# Mutating a nanobody against a GLUG domain-containing protein

The target is a GLUG domain-containing protein from Bacillales.

Target sequence: MNKDQNNISSIGGLVGKLNGGKIVNCSVEGTININGSATNVGSLVGSMDGGEIENSTANMKITILEDSVFSELKIVLEQINKVSERQDLIRLVDDMENSVGKPSFKEKYIAFVSNASAHSTLLSPFFSKLIEYIS

Starting nanobody, numbered sequentially along the chain: QVQLQESGGGLVQPGGSLRLSCAASGLTVSGHKVSWYRQAPGKERELVATTSTSGSSTQYADSVKGRFTISRDNAKNTVSLQMNSLKPEDTAVYYCNLLDLRGYLLNEYWGQGTQVTVSS

Predicted structure:
């Protein structure tokens, strides 16, 4: 799995992508947890195609979480163009991940596949892996 | 069309052993996740033992680890639960469960259950 292929995204402590405008007299502190791969990661700005940054600072802890079936699944879901559908499916993946080791995993799996059925070809590599978590 | 039939339950003294069997018809146990659950009176059904779809890994409830062994016999199309060192707390109806995945659609099958009673 190529890091570049799965994450054409920009993550910054203040701004993910700056395409114009100004960031002036800003400070940001905190933690960024990246689940999966990222292409453009910065403490203040992830990527910058234009604009200005002036008198600004960042003190960020950036943690890249290890790959999992759930992180891989969310990366694949980025191929879905409709934003609301993509976000809903990602939320359902998070629900499954949070229920690992619990009887509720089965219900979360069913909810996910019910909402993802239009994308079953895209998601076909994951179904057999996911059912292994049902207990 | 798909049916699971449990057998091997009965009455046993503490410290004894029983071997439960789950015979499947309508599909093969090979390639499917098969589990044993149990339900004691007044309690919720709980997982006892499970085997992965490949059969290469197993999981057990903490209360039965080291005493129970799940195994698969593809020639007989059965999944068995060997129960050793039985305790009164193991008294329950034991159910076989099979998960059949068709594409993304999950089909779940249950047997009728077999009673295991461990008298103190």
């Amino acid at each position: 799995m190529n890091k570049d292929q799965n994450n054409i995204s920009s993550i910054g402590g203040l701004v993910g992508k700056l395409n114009g405008g100004k960031i002036v007299n800003c400070s940001v502190e905190g933690t960024i947890n990246i689940n999966g791969s990222a292409t453009n990661v910065g403490s203040l700005v992830g990527s910058m195609d234009g604009g200005e940054i002036e008198n600004s600072t960042a003190n960020m802890k950036i943690t890249i979480l290890e790959d999992s079936v759930f992180s891989e699944l969310k990366i694949v879901l980025e191929q879905i163009n409709k934003v609301s559908e993509r976000q809903d499916l990602i939320r359902l993946v998070d629900d499954m991940e949070n229920s690992v080791g619990k009887p509720s995993f089965k219900e979360k799996y069913i909810a996910f596949v019910s909402n993802a059925s239009a994308h079953s070809t895209l998601l076909s590599p994951f179904f057999s892996k996911l059912i292994e978590y049902i207990s | 069309q798909v049916q699971l039939q449990e057998s091997g339950g009965g009455l046993v003294q503490p410290g004894g052993s029983l071997r439960l069997s789950c015979a499947a018809s309508g599909l093969t146990v090979s390639g499917h996740k098969v589990s044993w659950y149990r339900q004691a009176p007044g309690k919720e059904r709980e997982l006892v033992a499970t085997t992965s779809t490949s059969g290469s890994s197993t999981q057990y409830a903490d209360s039965v680890k080291g005493r129970f062994t799940i195994s698969r016999d593809n020639a007989k199309n059965t999944v068995s639960l060997q129960m050793n060192s039985l305790k009164p707390e193991d008294t329950a109806v034991y159910y076989c469960n099979l998960l059949d995945l068709r594409g993304y659609l999950l089909n779940e099958y249950w047997g009728q259950g077999t009673q295991v009673t461990v008298s103190s």

All structures and binding outcomes here are computed, not measured.

Step 1. With S52R/L99S/G103Q installed, the nanobody is predicted to be a far inferior binder. Originally, its Leu99 rests against target Ile134, while its Ser52 and Gly103 graze target Glu132 and Phe127, respectively. The mutant cannot be placed reliably. Lost hydrophobic contact or crowding by the larger side chains could be responsible, and the starting design remains the baseline.

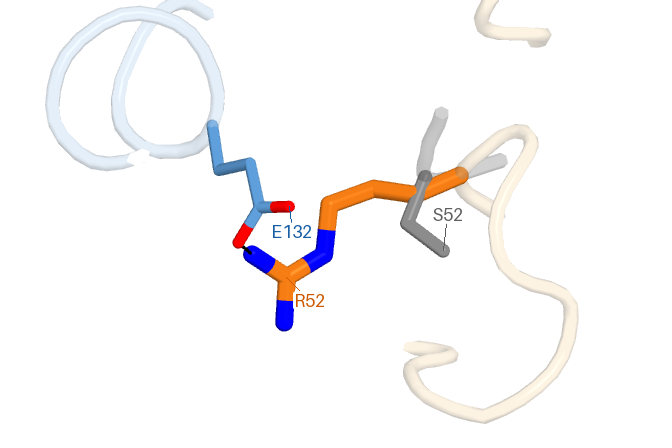
S52R beside target Glu132, with the old side chain in gray, the new one in orange and the target in blue. The close-ups each come from a single predicted structure, whose polar contacts are dashed; the discussion ignores those that don't recur across predictions.

Step 2. Once K33V/T51S is made, the modelled interaction is severely undermined, and no dependable pose emerges. Binder Lys33 forms a salt bridge with target Glu132 and hydrogen bonds to the target backbone at Glu132 and Ile134, which a valine side chain cannot do. Binder Thr51 has no stable contact, so suspicion falls on K33V, though the pair does not isolate it. Neither is kept.

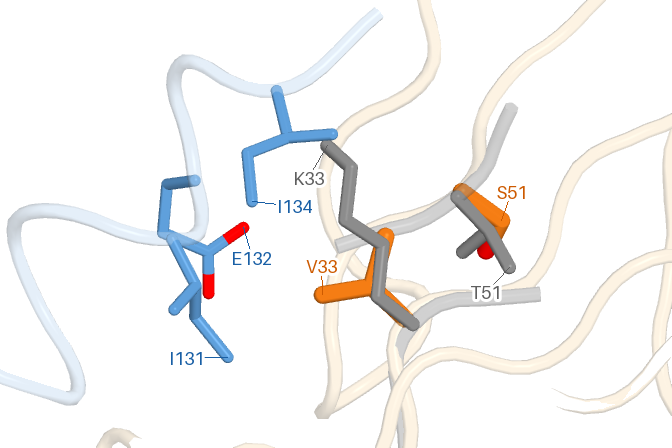
K33V/T51S laid onto the earlier pose, with target Ile131, Glu132 and Ile134.

Step 3. The predicted effect of Y104S on binding is strongly detrimental. Tyr104, in the binder's CDR3 loop, lies across target Val113, Ser117, Ser120 and Phe127, and its backbone hydrogen bonds to target Tyr109. Serine is probably too small to cover this helical surface. The mutant finds no convincing placement and is discarded.

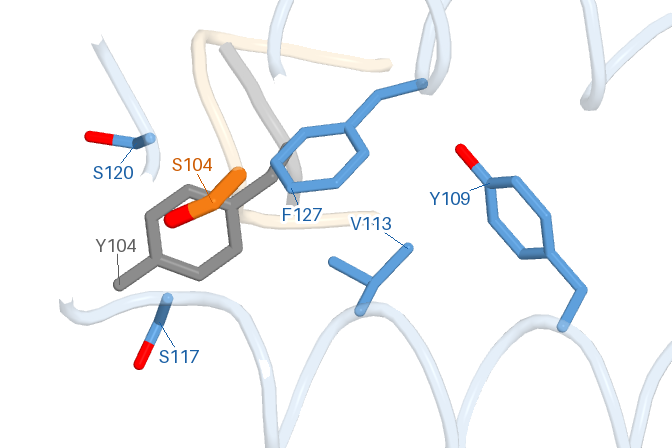
Y104S with target Tyr109, Val113, Ser117, Ser120 and Phe127.

Step 4. The model says R102E strengthens the interface. Neither arginine nor glutamate at this CDR3 position touches the target consistently, although binder Leu106 gains a contact with target Ile134. The charge reversal may act through loop shape or longer-range electrostatics, but direct contacts do not explain the gain. R102E enters the baseline.

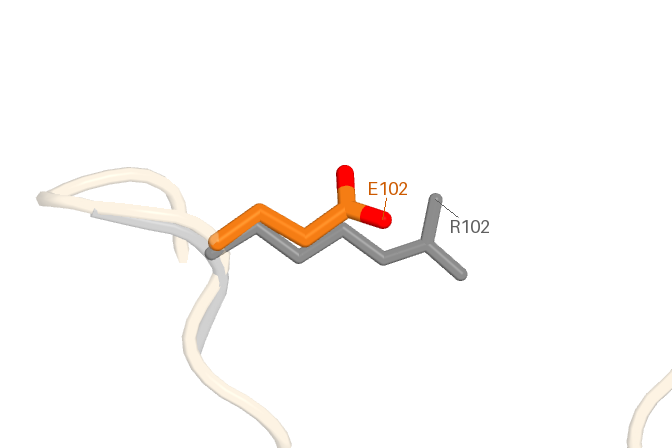
R102E, with no target residue near enough to draw.

Step 5. With K33V/L105I, predicted binding improves. Binder residue 33, in CDR1, trades its hydrogen bonds for nonpolar contact with target Lys106, Ile131 and Ile134, while CDR3 residue 105 has no lasting contact before or after. The pose shifts: binder Ser35 now hydrogen bonds to target Lys106, the binder backbone at Ser52 bonds to target Ser135, and binder Leu47 moves from target Ser135 to Pro103. Binder Thr53 loses its backbone bond to target Glu132, and binder Leu99 leaves target Ile134. Valine appears to suit this arrangement, in contrast to step 2, but neither mutation can be credited alone. Both join the baseline.

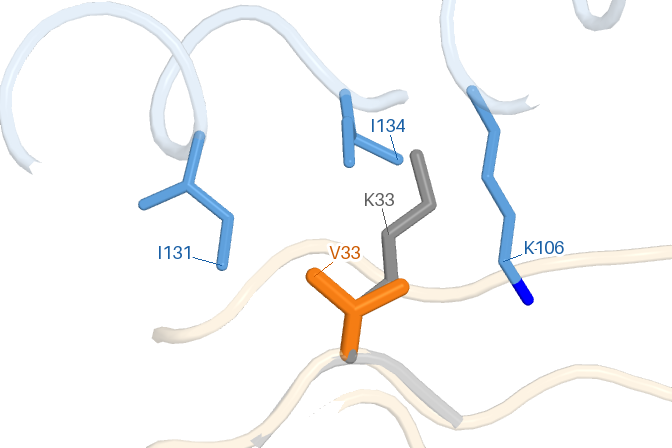
K33V with target Lys106, Ile131 and Ile134, the old binder laid onto the new pose.

Step 6. With Y104S installed on this baseline, the nanobody is expected to be an inferior binder. Tyrosine now meets target Ser120 and Phe127, whereas serine reaches only Phe127, and binder Leu99 also loses target Tyr109. The penalty is milder than in step 3, perhaps because the shifted pose depends less on the ring. Tyrosine stays.

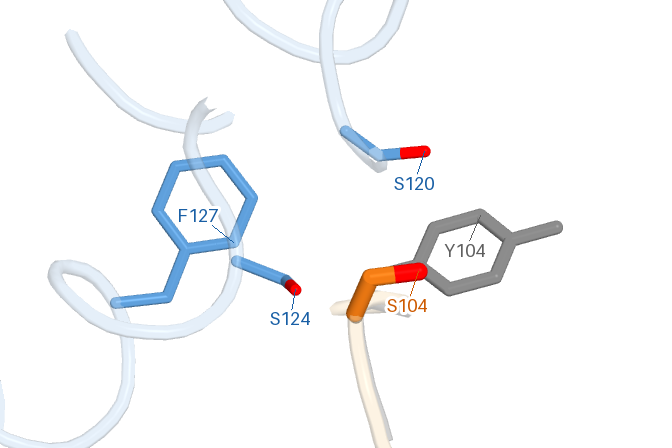
Y104S with target Ser120, Ser124 and Phe127.

Step 7. Once T51S is made, the computed interaction is about the same as in the baseline. Either side chain at this CDR2 position only brushes target Ser135, suggesting that threonine's methyl group matters little. Elsewhere, binder Tyr104 gains target Ser124 and binder Val33 loses target Lys106. The mutation is not carried forward.

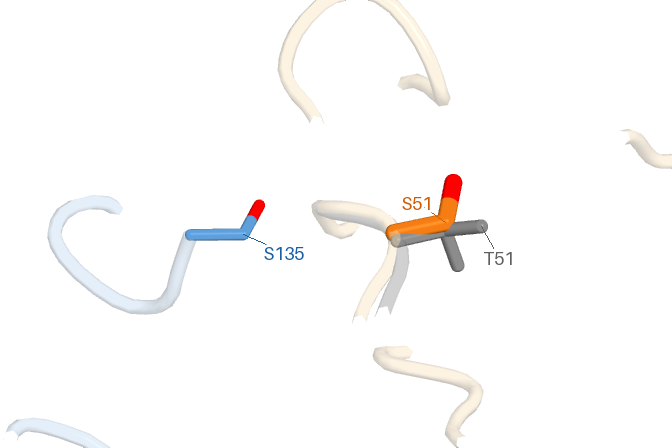
T51S beside target Ser135.

Step 8. The effect of L106T/E108P on modelled binding is severely detrimental, leaving the pose uncertain. In CDR3, Leu106 sits against target Tyr109, Ile110 and Val113, while binder Glu108 scarcely reaches target Ile110. Threonine offers that patch less hydrophobic surface, and proline may distort the loop. Either could explain the loss, and both are dropped.

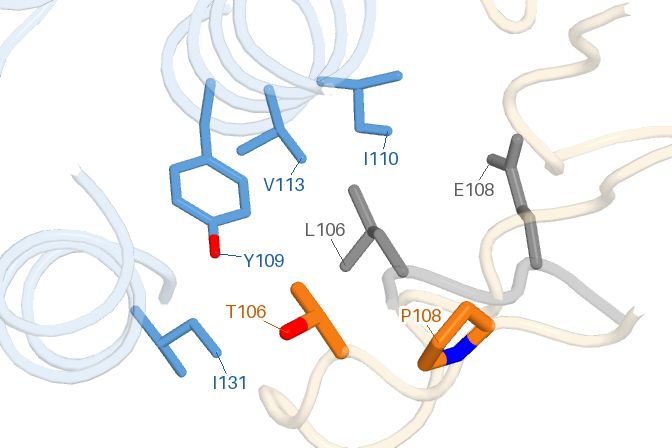
L106T/E108P with target Tyr109, Ile110, Val113 and Ile131.

Step 9. The model says Y104F weakens the interface. The ring keeps target Ser120 but exchanges Phe127 for Ser124, and binder Gln59 picks up target Lys102. Tyrosine's hydroxyl shows no hydrogen bond to the target, so its contribution may be indirect, perhaps in positioning the ring. The baseline stands.

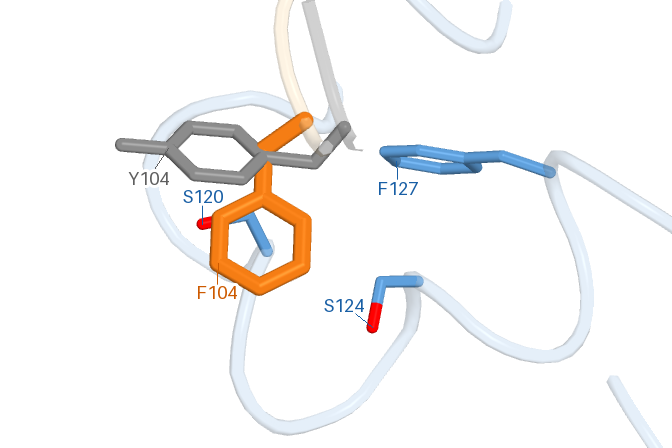
Y104F with target Ser120, Ser124 and Phe127.

Step 10. With T51H/Y104T/E108W, predicted binding weakens sharply. Bulky rings replace binder Thr51 and Glu108, which only skim target Ser135 and Ile110, while binder position 104 loses the ring that meets target Ser120 and Phe127. Without a trustworthy pose, crowding cannot be distinguished from lost contact. None is retained.

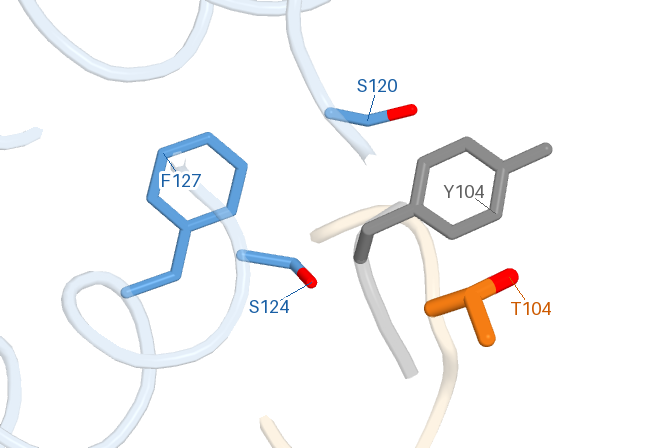
Y104T laid onto the earlier pose, with target Ser120, Ser124 and Phe127.

Step 11. With S35G installed, the design is predicted to be a much poorer binder. Ser35, in CDR1, hydrogen bonds to target Lys106, whereas glycine makes no stable contact. Binder Gln59 gains target Lys102, but this does not compensate. The result suggests that the small polar contact matters greatly, although glycine may also loosen the backbone. Serine stays.

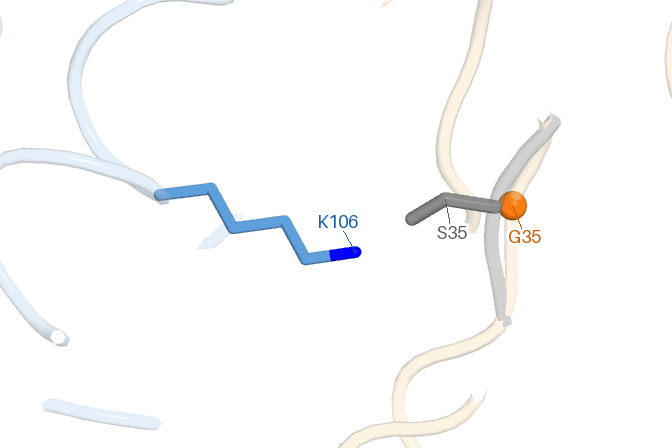
S35G beside target Lys106.

Step 12. Once L106V is made, the modelled interaction is badly undermined. Leucine spans target Tyr109, Ile110 and Val113, but valine reaches only Val113. Binder Val33 also loses target Lys106, and new contacts from binder Leu99 to target Ile131 and binder Glu108 to target Ile110 do not repair the loss. The patch apparently needs reach as well as hydrophobicity, and leucine is kept.

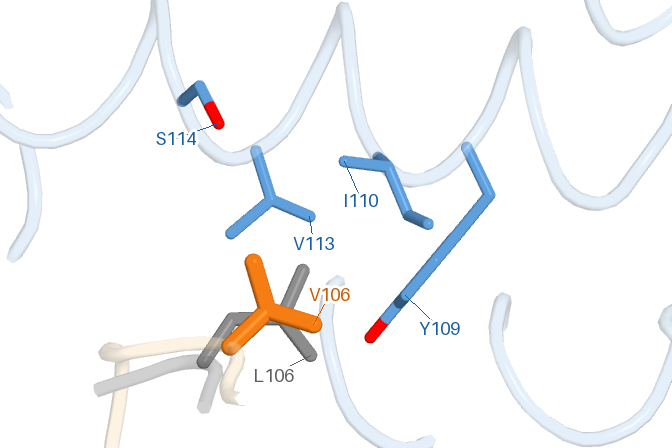
L106V with target Tyr109, Ile110, Val113 and Ser114.

Step 13. The computed effect of Y104I on binding is detrimental. Like phenylalanine, isoleucine touches target Ser120 and Ser124 but gives up Phe127, while binder Gln59 gains target Lys102. Hydrophobicity alone seems not to replace tyrosine here, and the baseline is unchanged.

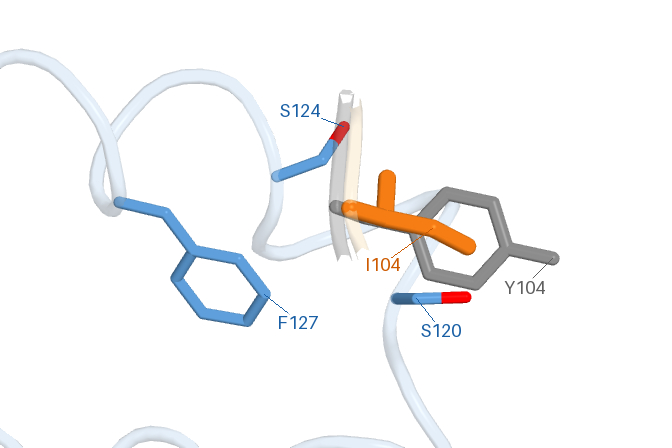
Y104I with target Ser120, Ser124 and Phe127.

Step 14. The model says T53I/N97I/L106E greatly weakens the interface, and it settles on no reliable pose. The isoleucines cannot reproduce the hydrogen bonds from binder Thr53 to target Glu132 and from binder Asn97 to target Lys106. Glutamate brings a charge to the position facing target Tyr109, Ile110 and Val113. Each change is plausibly harmful, and all are set aside.

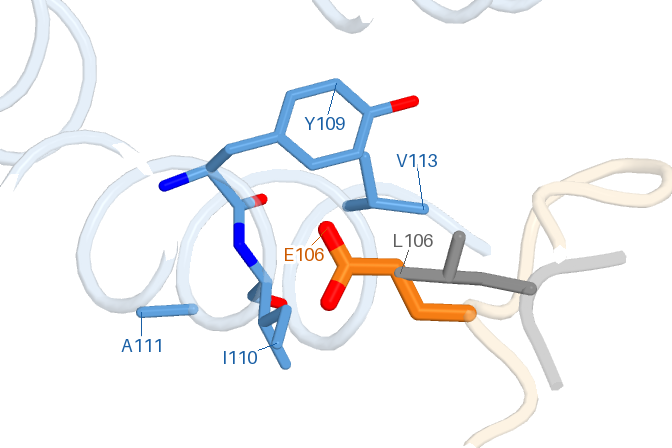
L106E laid onto the earlier pose, with target Tyr109, Ile110, Ala111 and Val113.

Step 15. With S52G/T53E/Y104S, predicted binding improves. In CDR2, Gly52 preserves the backbone hydrogen bond to target Ser135, which requires no side chain. Binder Glu53 still touches target Ile131, but loses threonine's bond to target Glu132 and puts a like charge near it. Binder Ser104 keeps target Phe127 and loses Ser120. Elsewhere, binder Gln59 gains target Lys102, as it does in several poorer variants, and binder Val33 loses target Lys106. These contacts do not explain the improvement. Since Y104S alone is unfavorable, the result appears to depend on the combination, and all three are adopted.

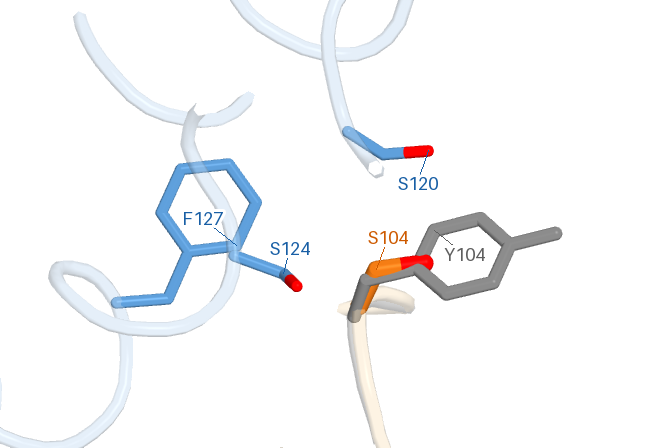
Y104S with target Ser120, Ser124 and Phe127.

The best design carries K33V/S52G/T53E/R102E/Y104S/L105I. It is predicted to bind far better than the starting nanobody, and its interface is modelled with confidence.

Final sequence: QVQLQESGGGLVQPGGSLRLSCAASGLTVSGHVVSWYRQAPGKERELVATTGESGSSTQYADSVKGRFTISRDNAKNTVSLQMNSLKPEDTAVYYCNLLDLEGSILNEYWGQGTQVTVSS

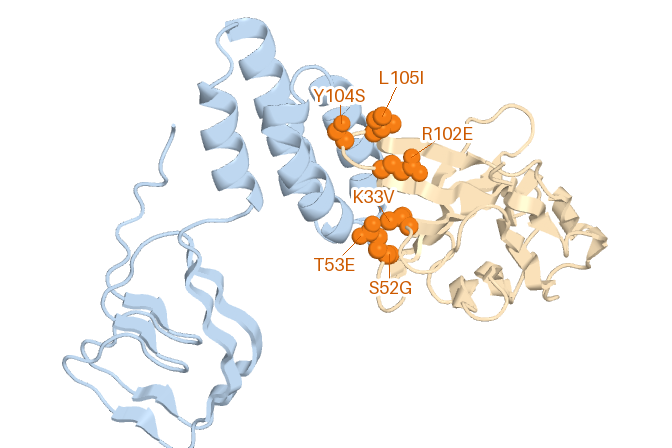
The final complex, with the target in pale blue, the binder in pale orange and side chains that differ from the start as orange spheres.

The predictions favor a binder that offers polar partners to target Lys106 and covers the nearby helical surface with nonpolar side chains. Binder Ser35, Tyr37 and Asn97 hydrogen bond to that lysine, with Tyr37 also bonding to target Glu107. Binder Leu106 spans target Tyr109, Ile110 and Val113, supported by binder Leu99 on target Lys106 and Ile110, binder Leu101 on target Phe127 and Ser128, and binder Val33 on target Ile131 and Ile134. CDR2 holds the target's terminal Ser135, partly through backbone bonds, and its Gln59 engages the target loop from Gly101 to Pro103.

The predictions also prefer glutamate to arginine at binder position 102. At position 104, tyrosine outperforms every single replacement tried, and serine succeeds only alongside S52G/T53E. The clearest changes to avoid are removing the binder's Ser35 side chain and shortening its Leu106. Polar replacements for that leucine also look unfavorable, though they are tested only together with other mutations.